Substitutions in a minibinder against a bacterial DAPG hydrolase PhiG domain-containing protein

Target sequence: MKRNVKVVFRKISTIKTERGKTMLIEEVNQLLDRGYQSIETGYFRLPNGQMHVRVLTRMPGCKGKMVDWWFGYLDGTETYKKWHPKAHMSLEWDQHWKPGHYIGASHTIEENMGGSVLKVRIRFHDPSEFFDISRFEEANVGAVICGKAYNPDESPNGMVIHFVRDTDYGCAMRSRFWLFGAPDMAGAGLMRHCIEEMGTLADFLPNLYGKQTGSK

Starting minibinder, 70 residues: MKTKILIEPFPGQDYILVTLENPKQYFQIGVPPDISLEELLELLREYGNIEDLTPESINSEDYEFIVEED

A model of the two together, with the target as the first chain:
């Protein structure tokens, strides 16, 4: 049992909020609005029964173009394991993937999620299917990664959006997931998994991008 | 009913993870480490549906408020 310890709190400088415990898939254009939601990391049961998961990852020194580049660089199991060495087990793209080109392709992944091995196929979609692209510049969008996930029997598993807003310090990745038919504890597990993998990505991506592209 | 509120750092991230647990619910959110107590309680009231969570009541026997430090 953990004992009580001194609580250290400081006044935060700014929280800009949009109200709402919910964001249905059809409401994702809310991510283009200025500011941040009152909870950017957490999980919630939506009125339609879906499990919704959010993770905010601040990525100093990283811009959204590097995140977009990552999905065109992420070519197989070894690169996938670099992203989450403990949980990621395998990744294989279908015939539609080429270096630098992931939209329209699918990858099948295996990963350890809280002691269970999960296998899903994620098809990557053009952001214009979900977002009003004309608002991207005003919203400082650096990248948007949109995926639909399928179970091994090809039934729908869920959806993922990584919405990357460029900032003065680098970028803020606002991950959003919708799981179909999942229990609450699957939402909690996915939240922690995403925190870990995007934290790791933030640590290595700027240096990797610089080495591979000859940029800064 | 006894509600446990656990605050812990998340390794490798610049936010803290707050867990709320009682017989009716289990709930987790990430918040900035410099969030004020008042702001944290407001979030927990709204998203945890706990009307009586105040600076005074967190010291009552209805709550167990635990902070883990690295």
């Amino acid at each position: 049992m953990k004992r009580n310890v001194k609580v250290v709190f400081r006044k935060i400088s700014t929280i800009k909020t949009e109200r709402g415990k919910t964001m249905l898939i059809e409401e994702v254009n809310q991510l283009l609005d200025r500011g941040y939601q009152s909870i950017e990391t957490g999980y919630f049961r939506l009125p339609n029964g879906q499990m919704h998961v959010r993770v905010l990852t601040r990525m100093p020194g990283c811009k959204g173009k590097m995140v977009d580049w990552w999905f065109g660089y992420l070519d197989g199991t070894e690169t996938y394991k670099k992203w989450h060495p403990k949980a990621h087990m395998s990744l294989e793209w279908d015939q539609h993937w080429k270096p630098g080109h992931y939209i329209g392709a699918s990858h099948t992944i295996e990963e350890n999620m809280g002691g269970s091995v999960l296998k899903v196929r994620i098809r990557f979609h053009d952001p214009s299917e979900f977002f009003d692209i004309s608002r991207f510049e005003e919203a400082n969008v650096g990248a948007v990664i949109c995926g639909k996930a399928y179970n091994p029997d090809e039934s729908p598993n869920g959806m993922v959006i990584h919405f990357v807003r460029d900032t003065d310090y680098g970028c803020a990745m606002r991950s959003r997931f919708w799981l179909f038919g999942a229990p609450d504890m699957a939402g909690a597990g996915l939240m922690r998994h995403c925190i870990e993998e995007m934290g790791t990505l933030a640590d290595f991506l700027p240096n990797l991008y610089g080495k591979q592209t000859g940029s800064k | 009913m006894k509600t446990k509120i656990l605050i812990e750092p998340f390794p490798g991230q610049d936010y803290i993870l707050v867990t709320l647990e009682n017989p009716k619910q289990y709930f987790q959110i990430g918040v900035p480490p410099d969030i004020s107590l008042e702001e944290l309680l407001e979030l927990l009231r709204e998203y945890g549906n706990i009307e009586d969570l105040t600076p005074e009541s967190i010291n009552s026997e209805d709550y167990e408020f635990i902070v883990e430090e690295d």

The binder's third strand paired with the target strand around Thr41. Its first helix and nearby loop covered target Phe9, Ile39 and Phe44, while another loop reached target Arg58 and the helix bearing Arg192 and Ile195. All structures and outcomes here were computed, and none was checked by experiment. Substitutions always refer to the binder, and each mutant was compared with the working design, the best so far.

The first mutant carried p.Gln28His in the third strand, where glutamine had rested against target Tyr43 and Met191. It was inferior by the score. No reliable pose emerged, perhaps because the stiffer histidine could not stand in for a flexible amide.

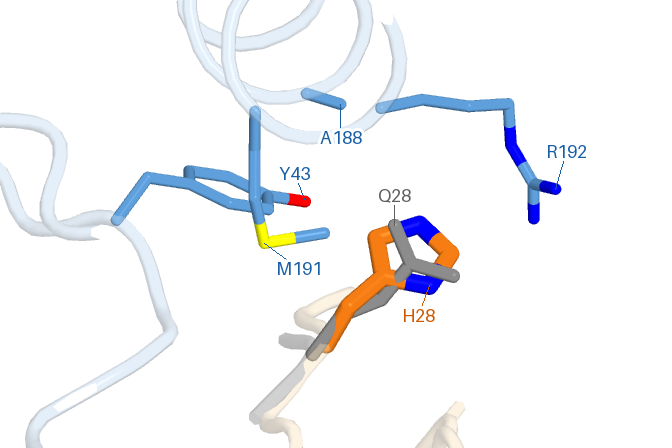
Binder p.Gln28His, with the old side chain gray, the new one orange, and target Tyr43, Met191 and Arg192 blue. Dashes in these pictures mark polar contacts in a single prediction; the text counts only contacts that most of the models share.

In the first helix, p.Glu39Asp shortened a side chain that touched target Ile12. The mutant scored as inferior and could not be placed with confidence. Since the charge was unchanged, lost reach or aspartate's lower helix propensity may have mattered.

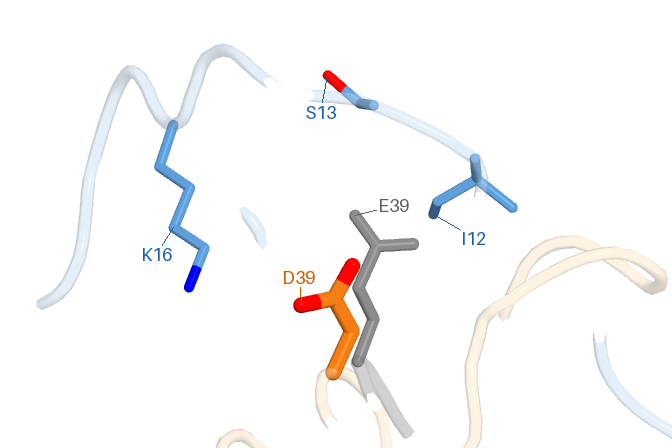
Binder p.Glu39Asp beside target Ile12, Ser13 and Lys16.

Next, p.Ile7Pro changed a first-strand residue with no consistent target contact, and p.Ile29Arg changed a third-strand residue lying on target Ile39. The pair was far inferior by the score, and its pose was uncertain. Proline could have disrupted the sheet, or arginine could have put charge against a hydrophobic surface.

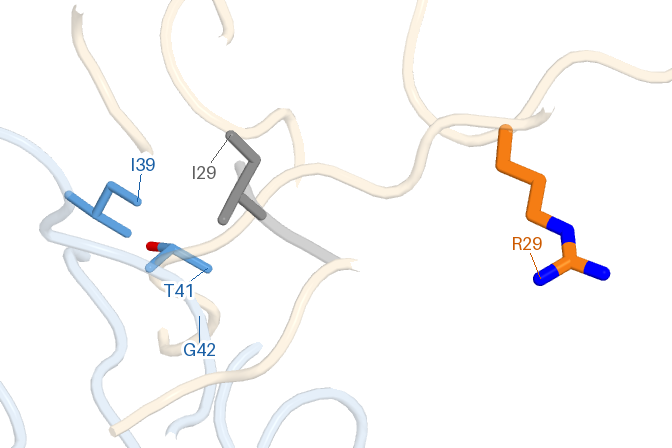
Binder p.Ile29Arg, overlaid on the earlier pose, with target Ile39, Thr41 and Gly42.

Within the third strand, p.Tyr26Pro and p.Gln28His replaced the tyrosine on target Met185 and the glutamine on target Tyr43 and Met191. This mutant was inferior, with no dependable placement. Histidine alone had done likewise, leaving proline's share unclear.

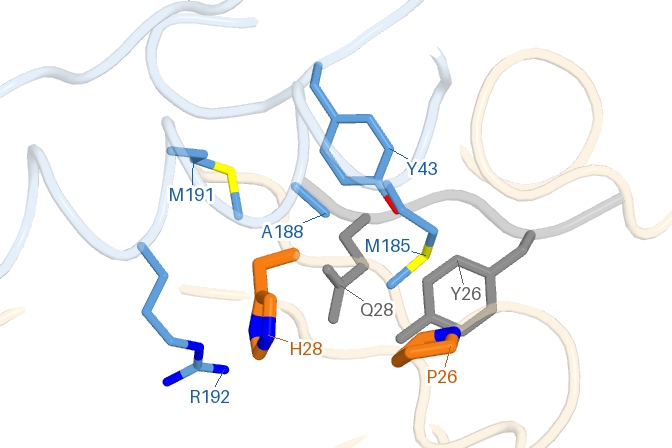
Binder p.Tyr26Pro and p.Gln28His near target Tyr43, Met185 and Met191.

Two hydroxyls were removed by p.Tyr15Phe and p.Tyr47Phe. Loop residue Tyr15 had touched target Thr41 and Ile195, and helical Tyr47 had touched target Lys21, Ile39 and Phe44. Far superior by the score, this became the working design. The pose shifted, with Phe15 on target Thr41 and Phe47 on target Ile39 and Phe44. Binder Tyr26 and Phe27 now met target Tyr43 and Phe44 respectively, and binder Gln28 gained a backbone hydrogen bond with target Tyr43. The less polar rings probably let the strands pair more fully, though their contributions were not separated here.

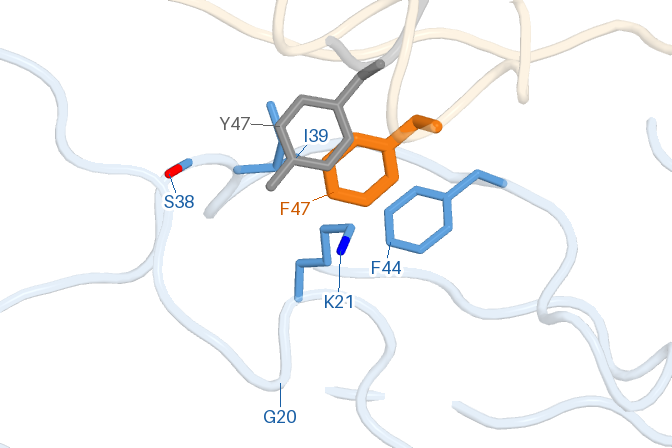
Binder p.Tyr47Phe among target Lys21, Ile39 and Phe44.

Then came p.Gln28Tyr with p.Ile35Glu. The glutamine now hydrogen-bonded to target Tyr43 and Arg192, and the loop isoleucine lay against target Phe9 and Ile15. The result was far inferior, without a trustworthy pose. Either losing the amide or charging a hydrophobic contact could have been responsible.

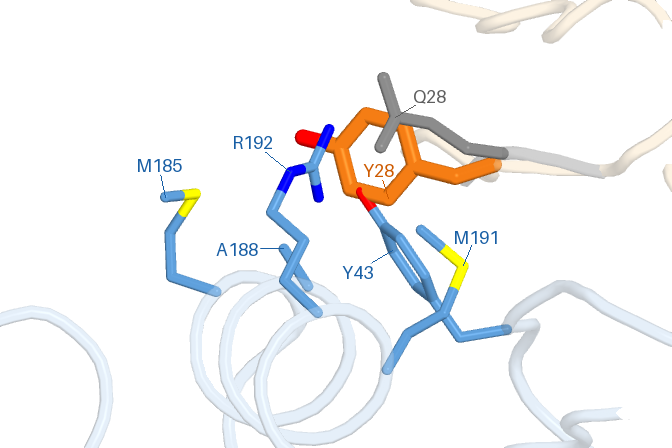
Binder p.Gln28Tyr, overlaid on the earlier pose, with target Tyr43, Met191 and Arg192.

Another mutant replaced the same glutamine through p.Gln28Phe and added p.Leu43Gln, at a helical contact with target Ile39. By the score it was far inferior, and its placement was unresolved. Phenylalanine could not supply the amide's hydrogen bonds, and a polar side chain probably suited Ile39 less than leucine had.

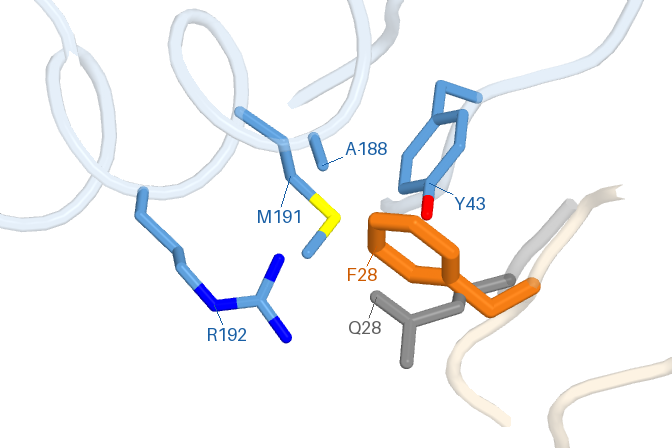
Binder p.Gln28Phe, overlaid on the earlier pose, with target Tyr43, Met191 and Arg192.

The substitution p.Pro32Val, at a loop position without a regular target partner, accompanied p.Glu39Asp. In the shifted pose, the glutamate formed a salt bridge with target Arg10 and hydrogen bonds with target Ser13, Thr14 and Ile15. The mutant was far inferior and gave no convincing complex. Aspartate may have fallen short of that network, and removing proline may have loosened the loop.

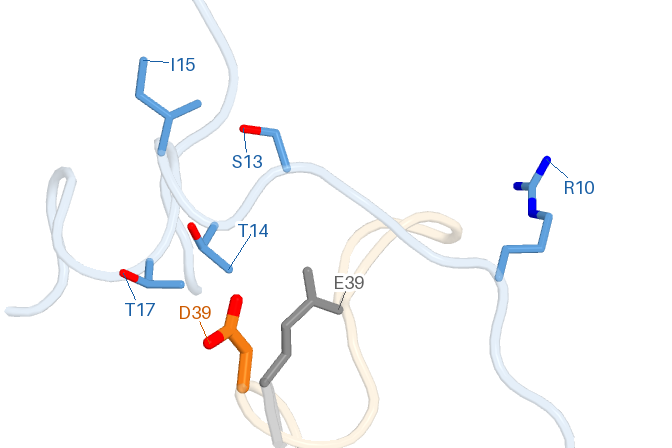
Binder p.Glu39Asp with target Arg10, Ser13, Thr14 and Ile15.

On its own, p.Tyr26Pro replaced a residue that leaned on target Tyr43 and Asp184 and hydrogen-bonded to the latter through its backbone. It proved far inferior by the score. Proline kept only the packing against Asp184, the pose moved, and hydrogen bonds from binder Gln28 to target Tyr43 and from binder Glu39 to target Ser13 disappeared. Lacking both an aromatic ring and a backbone NH, proline likely unsettled the strand.

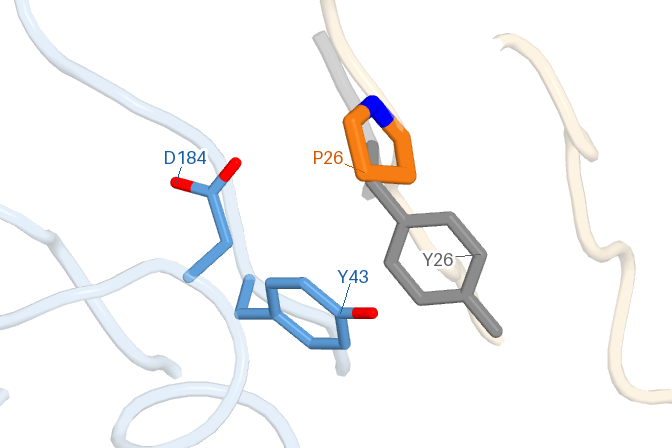
Binder p.Tyr26Pro beside target Tyr43 and Asp184.

The next pair was p.Ile16Val, at a second-strand position with no persistent target contact, and p.Asp34Trp, at a loop residue joined to target Arg10 by a salt bridge and backbone hydrogen bonds. It was superior by the score and became the working design. Valine grazed target Val5 and Val7, tryptophan lay against Arg10 and kept a backbone bond, and binder Ile7 reached target Phe9. Added nonpolar contact may have outweighed the lost salt bridge.

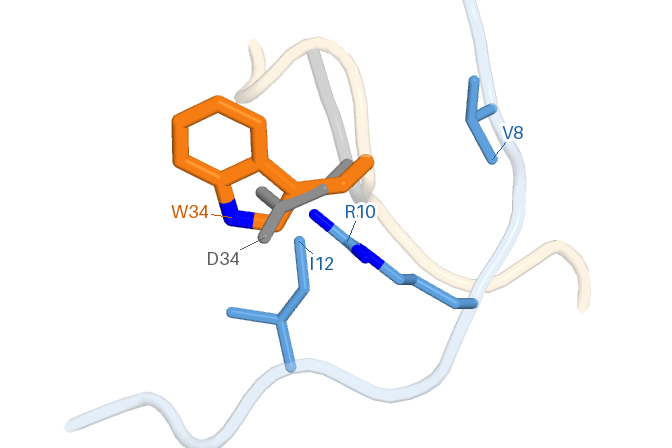
Binder p.Asp34Trp with target Val8, Arg10 and Ile12.

With p.Phe10Glu, an acid replaced the loop ring resting on target Arg192 and Ile195. The mutant was far inferior and had no reliable pose. Despite the nearby arginine, this patch seemed to favor hydrophobic cover.

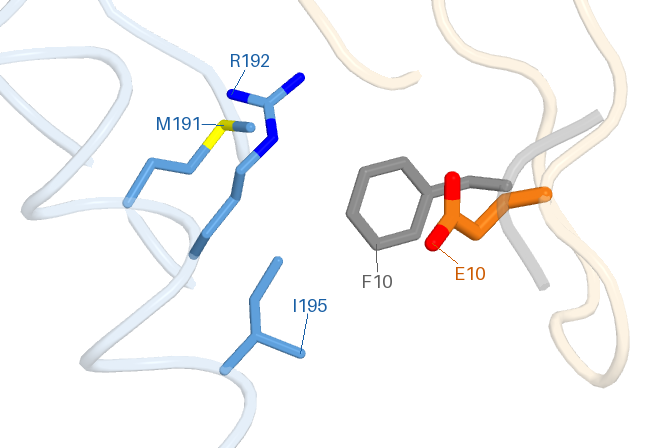
Binder p.Phe10Glu, overlaid on the earlier pose, with target Met191, Arg192 and Ile195.

The reversion p.Trp34Asp, beside target Arg10, was combined with p.Phe47Met, whose ring had touched target Lys21, Ile39 and Phe44. The score was essentially unchanged, and neither was kept. Aspartate restored the salt bridge, while methionine still covered Ile39 and Phe44. Both positions appeared tolerant, although opposing effects could have cancelled.

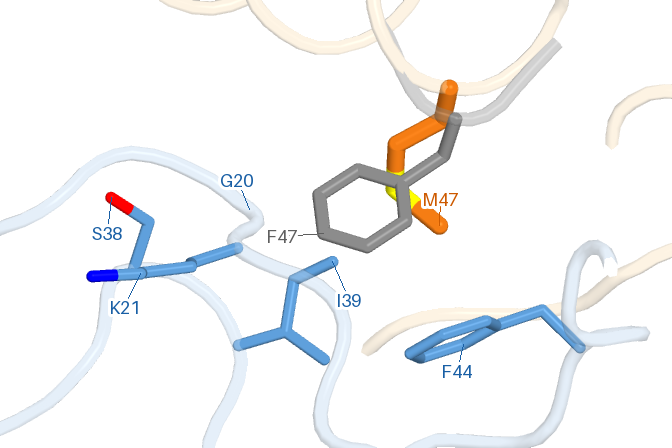
Binder p.Phe47Met among target Lys21, Ile39 and Phe44.

Next, p.Val16Trp enlarged the residue brushing target Val5 and Val7, while p.Gln28His replaced the amide bonded to target Tyr43 and Arg192. The mutant was far inferior by the score, and its pose remained in doubt. Histidine had already fared poorly alone, and the bulky tryptophan may have added crowding.

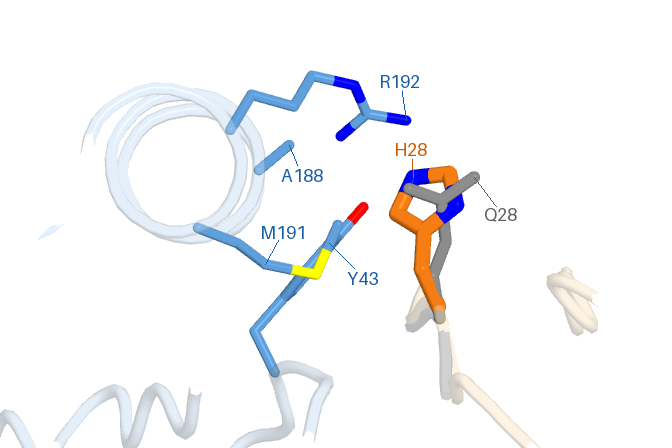
Binder p.Gln28His, overlaid on the earlier pose, with target Tyr43, Met191 and Arg192.

In the first strand, p.Ile7Val trimmed a side chain now touching target Val7 and Phe9. It scored about level and was not carried forward. Valine made no lasting contact and binder Trp34 stopped packing against target Arg10, while binder Tyr26 picked up target Met185. The isoleucine's contacts were probably peripheral.

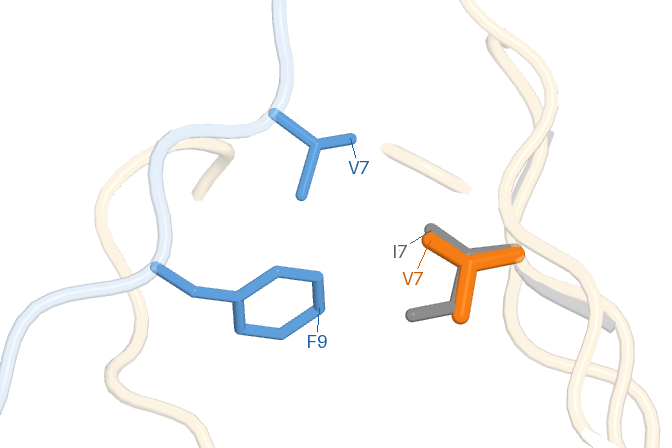
Binder p.Ile7Val beside target Val7 and Phe9.

The reversion p.Phe15Tyr returned a hydroxyl to the loop ring on target Thr41. This mutant was far inferior and could not be placed reliably. The hydroxyl was perhaps hard to accommodate there, suggesting that its removal had contributed to the earlier gain from the two phenylalanines.

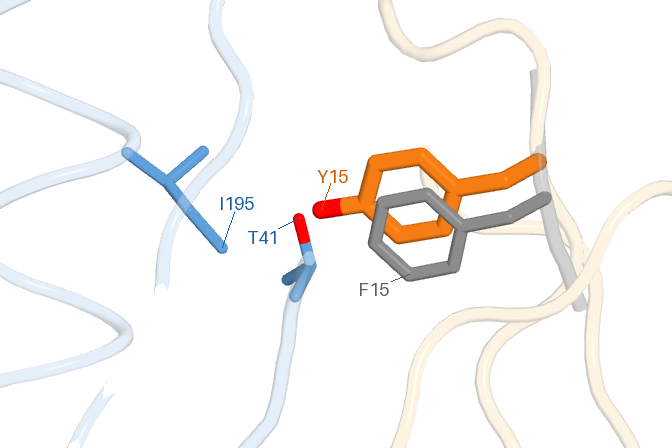
Binder p.Phe15Tyr beside target Thr41 and Ile195.

In the third strand, p.Phe27Met exchanged the ring lying against target Phe44 for a flexible side chain. The mutant was superior by the score and became the working design. Methionine kept that contact, binder Tyr26 gained a backbone hydrogen bond to target Asp184 and contact with target Met185, and binder Phe47 reached target Thr22. A more pliable hydrophobic residue may have let its neighbors settle closer.

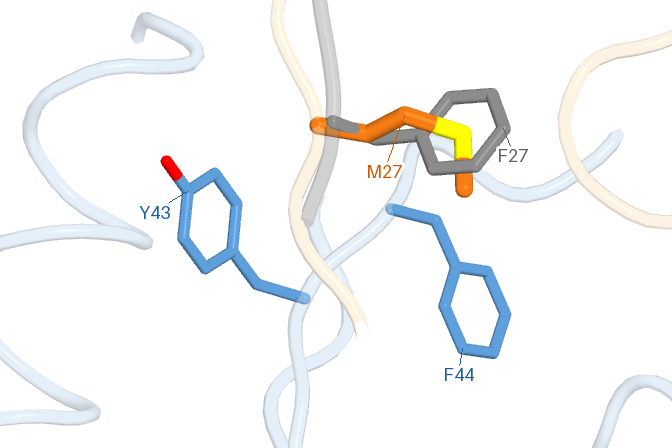
Binder p.Phe27Met beside target Tyr43 and Phe44.

Two loop positions changed with p.Pro11Asn and p.Ser36Gln. The proline had no regular target partner, and the serine only skimmed target Phe9 and Ser13. The mutant scored as inferior. Asparagine found no stable partner, while glutamine hydrogen-bonded to the backbone of target Ile12 and touched target Thr14. These contacts did not explain the decline, though losing proline may have loosened its loop.

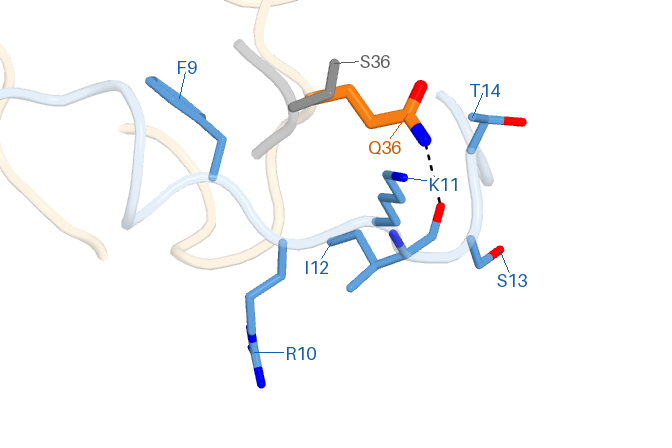
Binder p.Ser36Gln with target Phe9, Ile12, Ser13 and Thr14.

The adjacent substitutions p.Gln28His and p.Ile29Leu altered the glutamine bonded to target Tyr43 and Arg192 and the isoleucine on target Ile39. By the score, the pair was far inferior. Leucine still met Ile39, and histidine kept the backbone pairing and lay against target Tyr43 and Met191, but both side-chain hydrogen bonds were gone. Binder Tyr26 also left target Tyr43, and binder Phe47 left target Thr22. Loss of the amide was the likeliest cause, although leucine could have contributed.

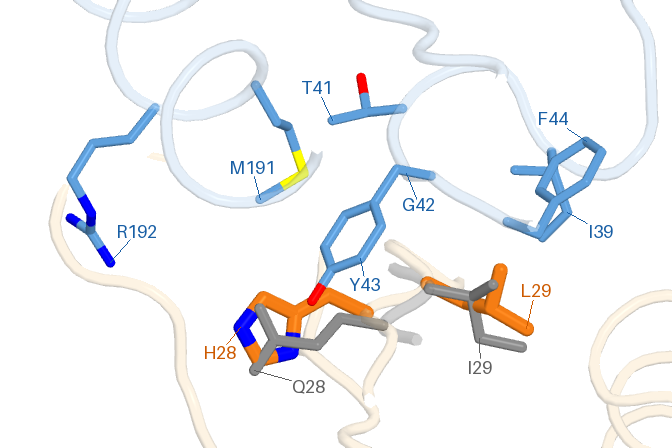
Binder p.Gln28His and p.Ile29Leu with target Ile39, Tyr43, Met191 and Arg192.

The best design overall carried p.Tyr15Phe, p.Ile16Val, p.Phe27Met, p.Asp34Trp and p.Tyr47Phe. It was far superior to the start by the score, and its interface was predicted with confidence.

Final sequence: MKTKILIEPFPGQDFVLVTLENPKQYMQIGVPPWISLEELLELLREFGNIEDLTPESINSEDYEFIVEED

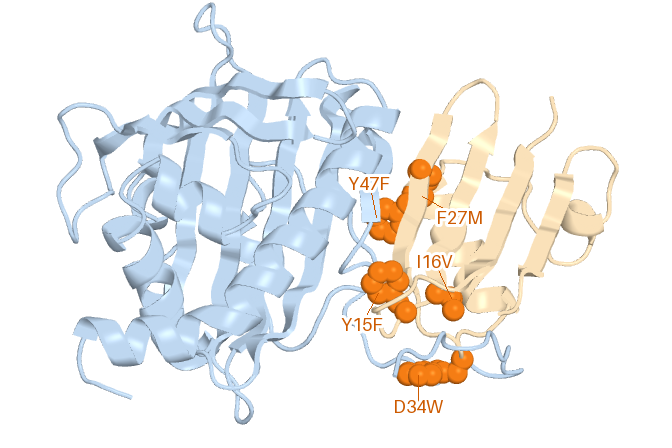
The final complex, with the target pale blue, the binder pale orange, and side chains that differ from the start as orange spheres.

The predictions favored a binder whose third strand paired through Gln28 and Gly30 with target Tyr43 and Thr41. Along that strand they favored tyrosine at 26, methionine over phenylalanine at 27, and glutamine at 28, whose amide reached target Tyr43 and Arg192. Around it they favored nonpolar cover: binder Phe10 on target Ile195, binder Phe15 on target Thr41, binder Ile29 and Phe47 on target Ile39, and binder Ile35 on target Phe9. Binder Leu40 also covered that phenylalanine, and binder Asp14 formed a salt bridge with target Arg58, but neither was varied. Binder positions 34 and 47 appeared to allow some choice, as did a smaller hydrophobic residue at 7.

The clearest things to avoid in the binder were an acid at 10, a ring hydroxyl at 15, proline at 26, histidine at 28 and the shorter acid at 39. Mutants with larger rings at 16 or 28, proline at 7, or polar residues at 29, 35 or 43 were also disfavored, though those substitutions were only seen in pairs.